The starting design is a 77-residue minibinder that lays its fourth helix against a beta-lactamase hydrolase-like protein phosphatase-like domain-containing protein from Metallibacterium.

Target: MTTCAPRCIEGRLYCMGQPEHADLQALARKGVRRVINLRPHSELDWDEAACAATCGLEYVNIPVATPADLDRAHATALHEALQGDAPVLVHCGSANRVGALLALVATWEWGHPPEVALELGRSAGLAALEPAVRVRLGLPLD

Starting design: QTDRELLRALIRKVAKRKASKFKNPKKLRRVVKNLAKSLPPSLQKKMRKALKDPKKRRRLEEMVYHYILFRMRIARN

Modelled complex:
Amino acid sequence: MTTCAPRCIEGRLYCMGQPEHADLQALARKGVRRVINLRPHSELDWDEAACAATCGLEYVNIPVATPADLDRAHATALHEALQGDAPVLVHCGSANRVGALLALVATWEWGHPPEVALELGRSAGLAALEPAVRVRLGLPLD
Amino acid sequence: QTDRELLRALIRKVAKRKASKFKNPKKLRRVVKNLAKSLPPSLQKKMRKALKDPKKRRRLEEMVYHYILFRMRIARN
Repeated sequence: MTTCAPRCIEGRLYCMGQPEHADLQALARKGVRRVINLRPHSELDWDEAACAATCGLEYVNIPVATPADLDRAHATALHEALQGDAPVLVHCGSANRVGALLALVATWEWGHPPEVALELGRSAGLAALEPAVRVRLGLPLD
Repeated sequence: QTDRELLRALIRKVAKRKASKFKNPKKLRRVVKNLAKSLPPSLQKKMRKALKDPKKRRRLEEMVYHYILFRMRIARN
């Protein structure tokens, strides 16, 4: 349990890979009221929307299937889905897409410098998708 | 490179703290200096050198300020 705990920013934004039913229940008890799933439906092996509903969670799907989906439209959709007073869960398969899209939101929607946005993305799970994020933010590749 | 390494180290220190602990983010020079004291000695030496350059100092302070602002935005949502 503790070794699989989601990353949490300020007690309000939870970022993780694919949750199980018990993870959703635990997050609901911590005050989470919305689950934002970045995985396309075809990647899922369960009815996550139905499971979230049984936990009293609003369910939002913003499918990011390939790096091409790391664009303005998806960043705006995530920005809008993050609004509200209650804590939120954002997840994908491994949190990599979560970190990537959140970095883009931080710059494109919130106006933060790209270097800061990249570090925010890393703290949320950005890993292998970092080069794709750097290209979109105009940062040099390492 | 060195400036990027220093920025990452400072941001990691900010990430370990709640946003509410940064009551006066506009006092950035003090914030950066306090964070720098907790870095490993080799990074502290590099940081002191960077902070003597006004252009590098202002850039580091600006980046740390924006990271703190991001943390505060999340804390309010």

All structures and binding outcomes here are computed, and none has been measured.

The binder's M63, H66 and Y67 gather around V116 on a target helix, while its F70 and I74 cover a hydrophobic patch that includes target I9 and W110. Salt bridges flank these contacts, with binder R8, R59 and R71 pairing with target E119, E115 and E10, respectively. Each mutant is compared with the working design, the best one so far.

## Mutant 1: S38→N and M63→F

Binder S38, in helix 2, has no steady target contact, while M63 rests on target P113 and V116. The predicted effect on binding is strongly favorable, and both mutations are kept.

F63 lies against target E115, V116 and E119. The pose shifts: binder R8 leaves target E119, while binder N34, S42 and K46 form polar contacts with target E10, E119 and E115, respectively. The aromatic ring may reseat the helix, but neither mutation can take sole credit.

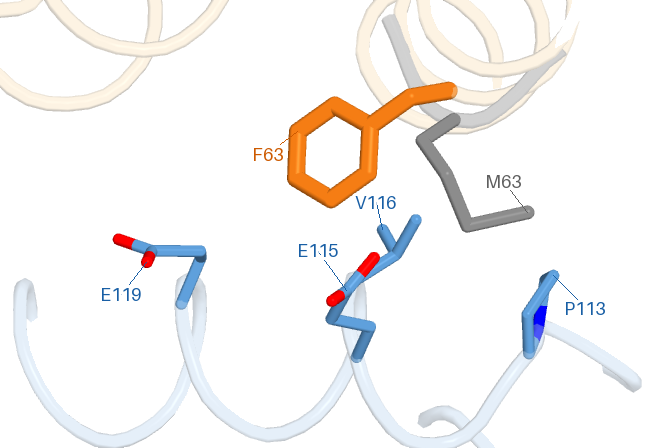
M63→F beside target P113, E115, V116 and E119, with the old side chain gray, the new one orange and target residues blue. Throughout, dashed lines are the polar contacts of just the one model drawn; a bond that most other predictions lack is treated as absent in the text.

## Mutant 2: I74→L and A75→V

Binder I74 touches target I9, L13 and W110 and makes a backbone hydrogen bond to R12, while binder A75 touches target E10. In predicted binding, this mutant is inferior to the working design.

L74 keeps the hydrophobic neighbors but loses the hydrogen bond, and binder R76 loses its own to target D85. Altered branching and bulk may displace the binder's tail.

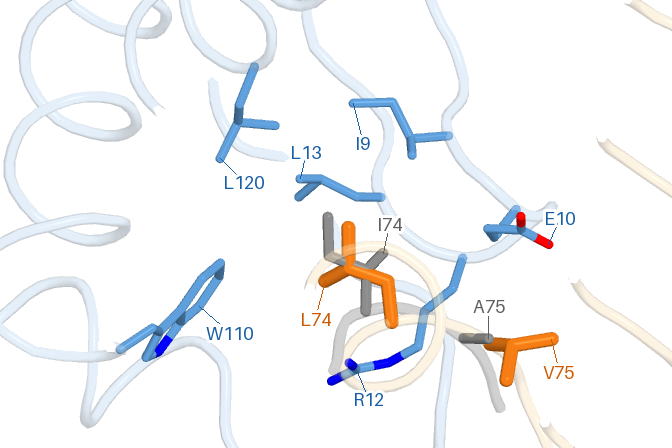
I74→L and A75→V among target I9, E10, R12, L13 and W110.

## Mutant 3: R76→K

In the binder's tail, R76 lies against target R12 and P87 and hydrogen-bonds to the backbone of D85. With lysine, predicted engagement fades sharply.

K76 only grazes target R12. Since the charge is unchanged, arginine's reach and broad hydrogen-bonding end probably matter.

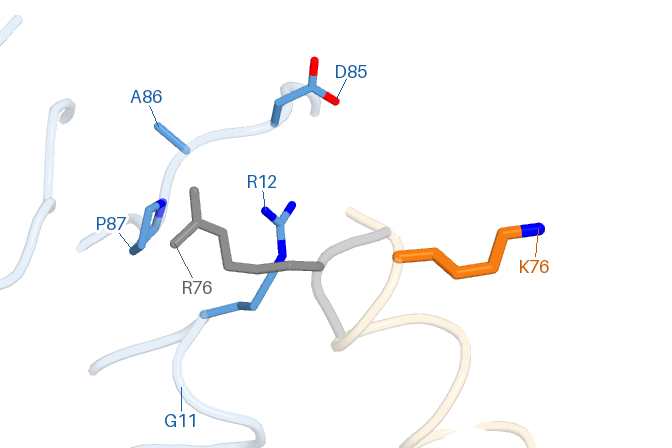
R76→K near target R12, D85 and P87.

## Mutant 4: P40→R and Y67→L

P40, in a binder loop, has no lasting contact, and binder Y67 leans on target E119. Our model suggests that the pair enhances recognition, so it joins the working design.

R40 forms a salt bridge with target E119 and lies against R122 despite their like charges. Binder L67 retains the E119 contact, and L43 joins it. The new charge pair plausibly helps, though leucine may contribute too.

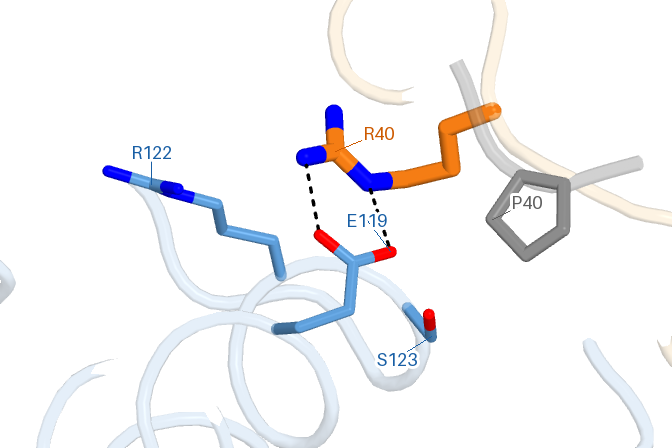
P40→R near target E119, R122 and S123, with the old binder laid onto the new pose.

## Mutant 5: H66→M and A75→S

Binder H66 hydrogen-bonds to target H112 and touches P113 and V116, while binder A75 meets target E10. The computed call is strongly unfavorable.

Both replacements keep their packing partners, but methionine loses the bond to H112. That is a plausible cost, although serine's share is unknown.

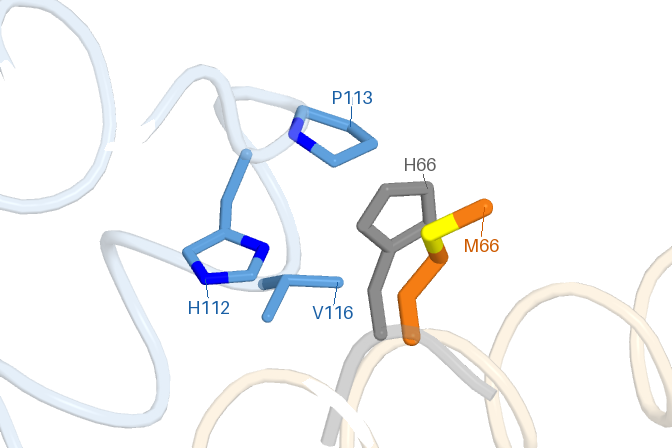
H66→M beside target H112, P113 and V116.

## Mutant 6: N34→Q and L67→K

Binder N34, in helix 2, hydrogen-bonds to target E10, and binder L67 touches target E119. The mutant is predicted to be far inferior to the working design.

K67 gains a salt bridge with E119, but the longer Q34 scarcely meets E10, and binder L43 leaves E119. An added charge pair apparently cannot offset the disturbed fit.

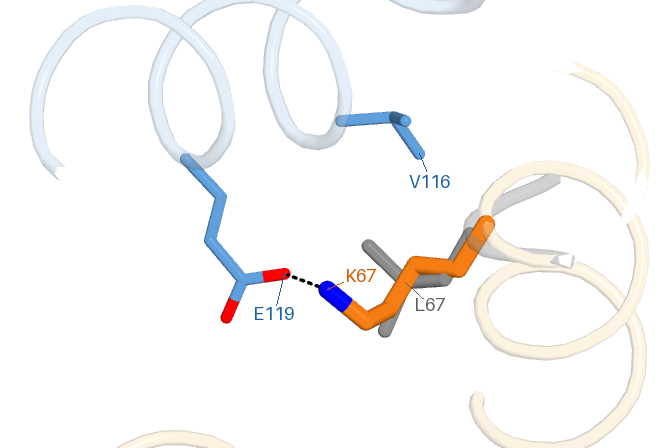
L67→K beside target V116 and E119.

## Mutant 7: R40→D and L67→Y

Binder R40 and L67 both meet target E119, the arginine through a salt bridge. Modelled engagement weakens.

D40 merely brushes target S123, and Y67 settles on target L120. Losing the salt bridge is a likely cause.

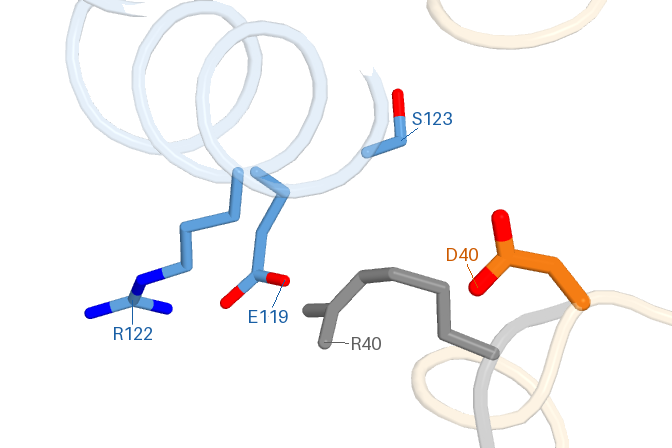
R40→D near target E119, R122 and S123.

## Mutant 8: F63→Y and R73→M

In binder helix 4, F63 covers target E115 and V116, and R73 lies on target W110. Our model suggests that these mutations greatly hinder recognition.

Both new side chains keep the same partners, so their contacts do not explain the drop.

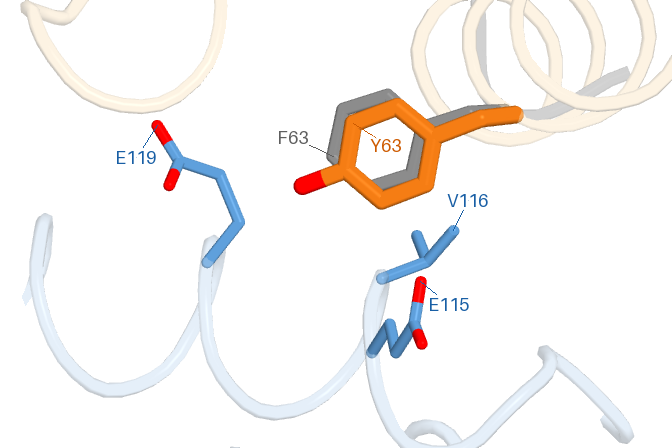
F63→Y against target E115, V116 and E119.

## Mutant 9: R71→N

Binder R71 lies against target E10 and forms a salt bridge with it. The predicted effect is about neutral, and R71 stays.

N71 still touches E10 without the charge pair. That bridge seems dispensable, or is offset as binder F70 gains contact with target I9 and W110.

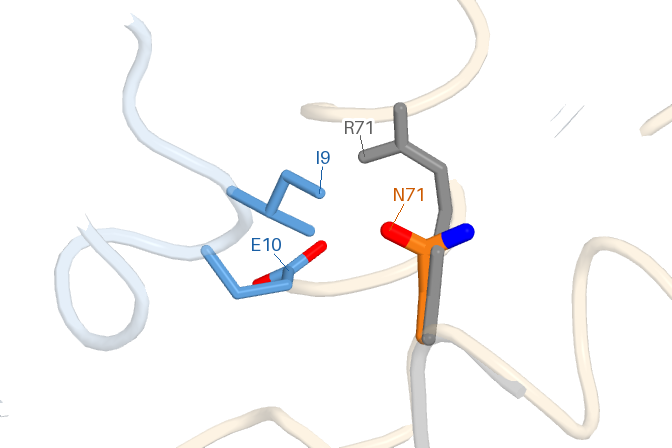
R71→N beside target I9 and E10.

## Mutant 10: R71→K and A75→E

Both binder residues adjoin target E10. In computed binding, the mutant falls far below the working design.

K71 preserves the salt bridge, but E75 puts a negative charge beside E10, and binder N34 loses its hydrogen bond there. Repulsion is a reasonable suspect.

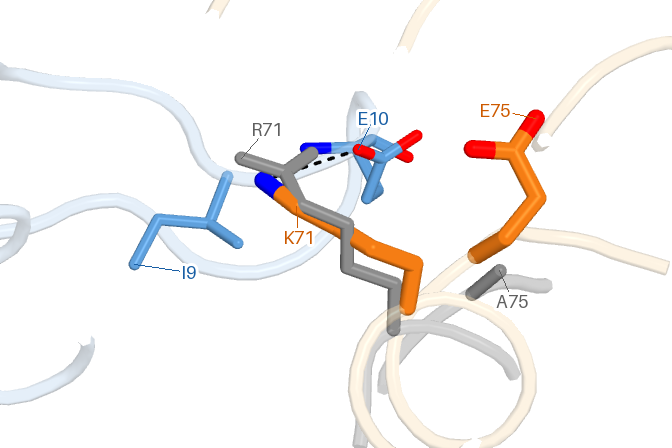
R71→K and A75→E beside target I9 and E10.

## Mutant 11: R40→P and F63→M

These mutations restore two starting residues, replacing the arginine paired with target E119 and the ring on target E115 and V116. Engagement is expected to fade.

M63 keeps both partners, whereas P40 hardly reaches E119, which again points toward the lost salt bridge.

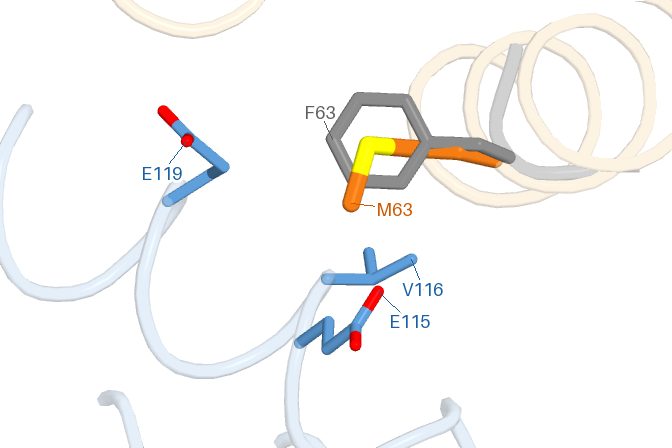
F63→M near target E115, V116 and E119.

## Mutant 12: V31→K and K46→E

Binder V31, in helix 2, touches target E10, while K46, in binder helix 3, now has no steady partner. Our model suggests much poorer recognition.

K31 forms a salt bridge with E10, but binder N34 loses its hydrogen bond to it. The lysine may compete with N34, and reversing the charge at 46 may suit this acidic surface poorly.

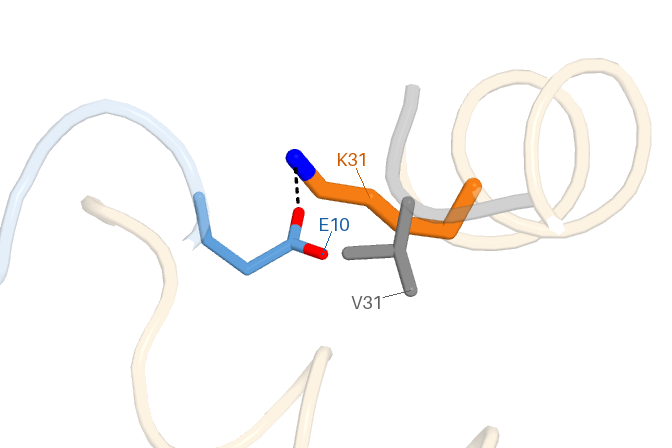
V31→K beside target E10.

## Mutant 13: L69→M

L69, in binder helix 4, rests on target H112. The computed call is roughly neutral, and L69 stays.

Methionine makes the same contact, suggesting that either hydrophobic side chain serves.

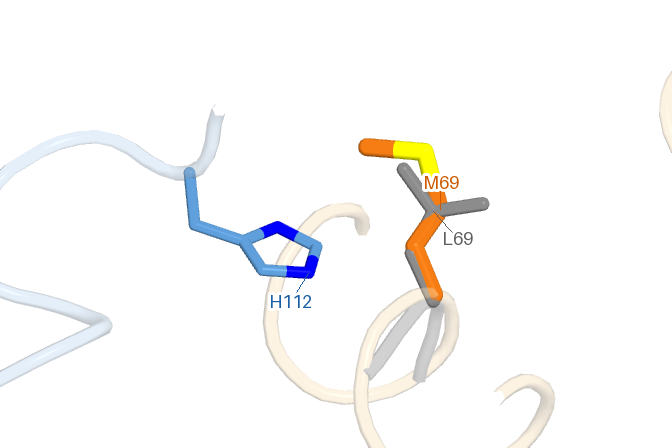
L69→M beside target H112.

## Mutant 14: R40→D and F63→M

Binder R40 pairs with target E119, and F63 sits on target E115 and V116. Predicted binding is inferior to that of the working design.

M63 keeps those contacts and adds E119, while D40 brings its own negative charge near that glutamate. Attraction presumably turns into repulsion.

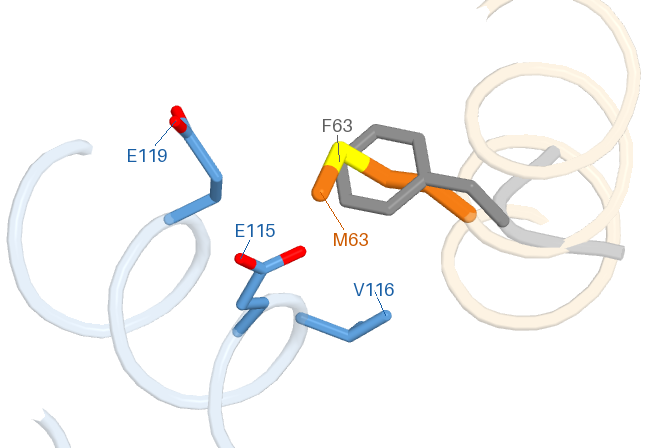
F63→M against target E115, V116 and E119.

## Mutant 15: R40→D

Here the binder arginine paired with target E119 changes alone. Predicted engagement falls steeply.

D40 holds no steady contact, supporting the inference that this site favors a long, positive side chain. The drop is milder when L67→Y or F63→M accompanies it, so the effect seems to depend on context.

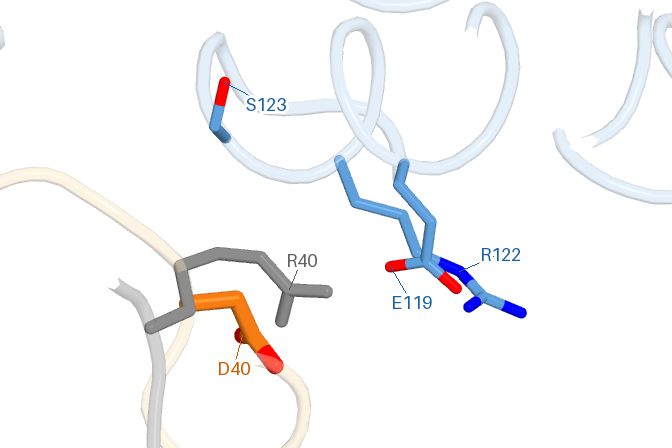
R40→D with target E119, R122 and S123.

## Mutant 16: F70→V

F70, in binder helix 4, touches target H112, V116 and L120. Our model suggests that valine enhances recognition, and it is carried forward.

V70 meets target W110, H112 and V116, while binder I74 takes over the L120 contact. The smaller side chain may let the helix settle more snugly into the hydrophobic patch.

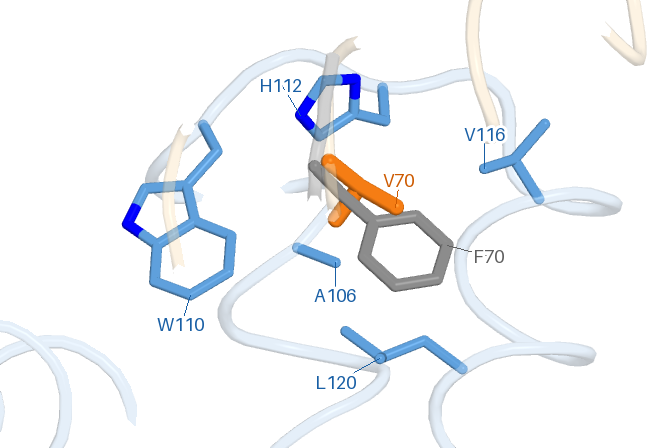
F70→V among target W110, H112, V116 and L120.

## Mutant 17: K55→E and V70→F

K55, in binder helix 4, has no steady contact, and V70 touches target W110, H112 and V116. The predicted effect is unfavorable.

F70 reclaims target L120 from binder I74 and misses W110 and V116. This fits a preference for valine, although E55 may contribute.

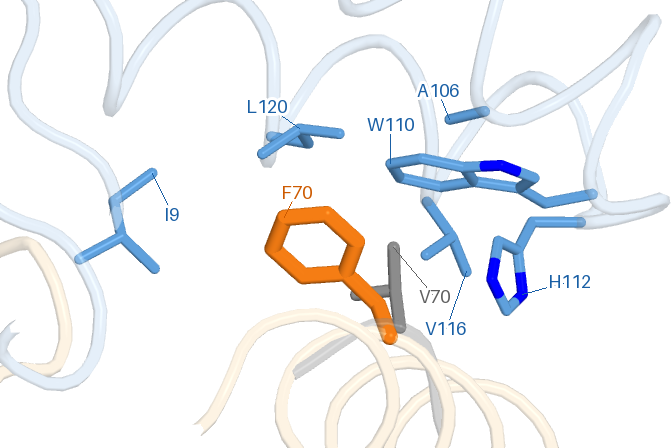
V70→F among target W110, H112, V116 and L120.

## The final design

The best design is mutant 16, which carries S38→N, P40→R, M63→F, Y67→L and F70→V. It has a confidently modelled interface and is predicted to bind far better than the start.

Final design: QTDRELLRALIRKVAKRKASKFKNPKKLRRVVKNLAKNLRPSLQKKMRKALKDPKKRRRLEEFVYHLILVRMRIARN

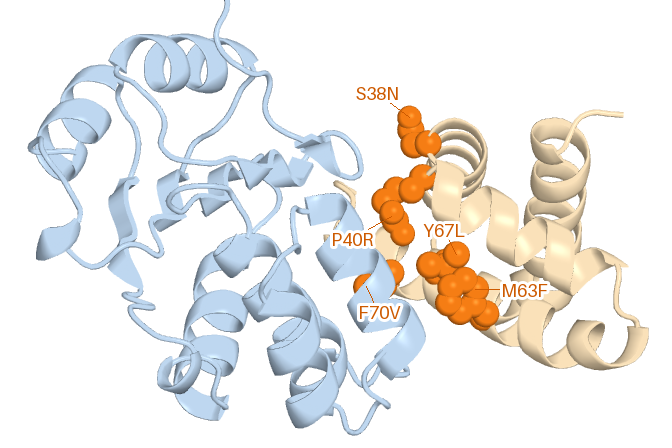
The final complex, with the target pale blue, the binder pale orange and side chains that differ from the start as orange spheres.

## What this target wants

The predictions favor a hydrophobic face on binder helix 4, where fit seems to count for more than bulk. Compact V70 and branched I74 cover the patch around target W110, while binder F63 and L67 lie along target E115, V116 and E119, though neither of those two is tested alone.

Around that face, they favor binder R40 paired with target E119, binder R76 against target R12 and P87, and hydrogen bonds from binder N34 and H66 to target E10 and H112. Binder position 69 tolerates methionine, and 71 tolerates asparagine.

They argue against aspartate at 40 and lysine at 76. Paired mutations also caution against an acid at 75, altered branching at 74 and 75, and new salt bridges that come with the loss of N34's hydrogen bond.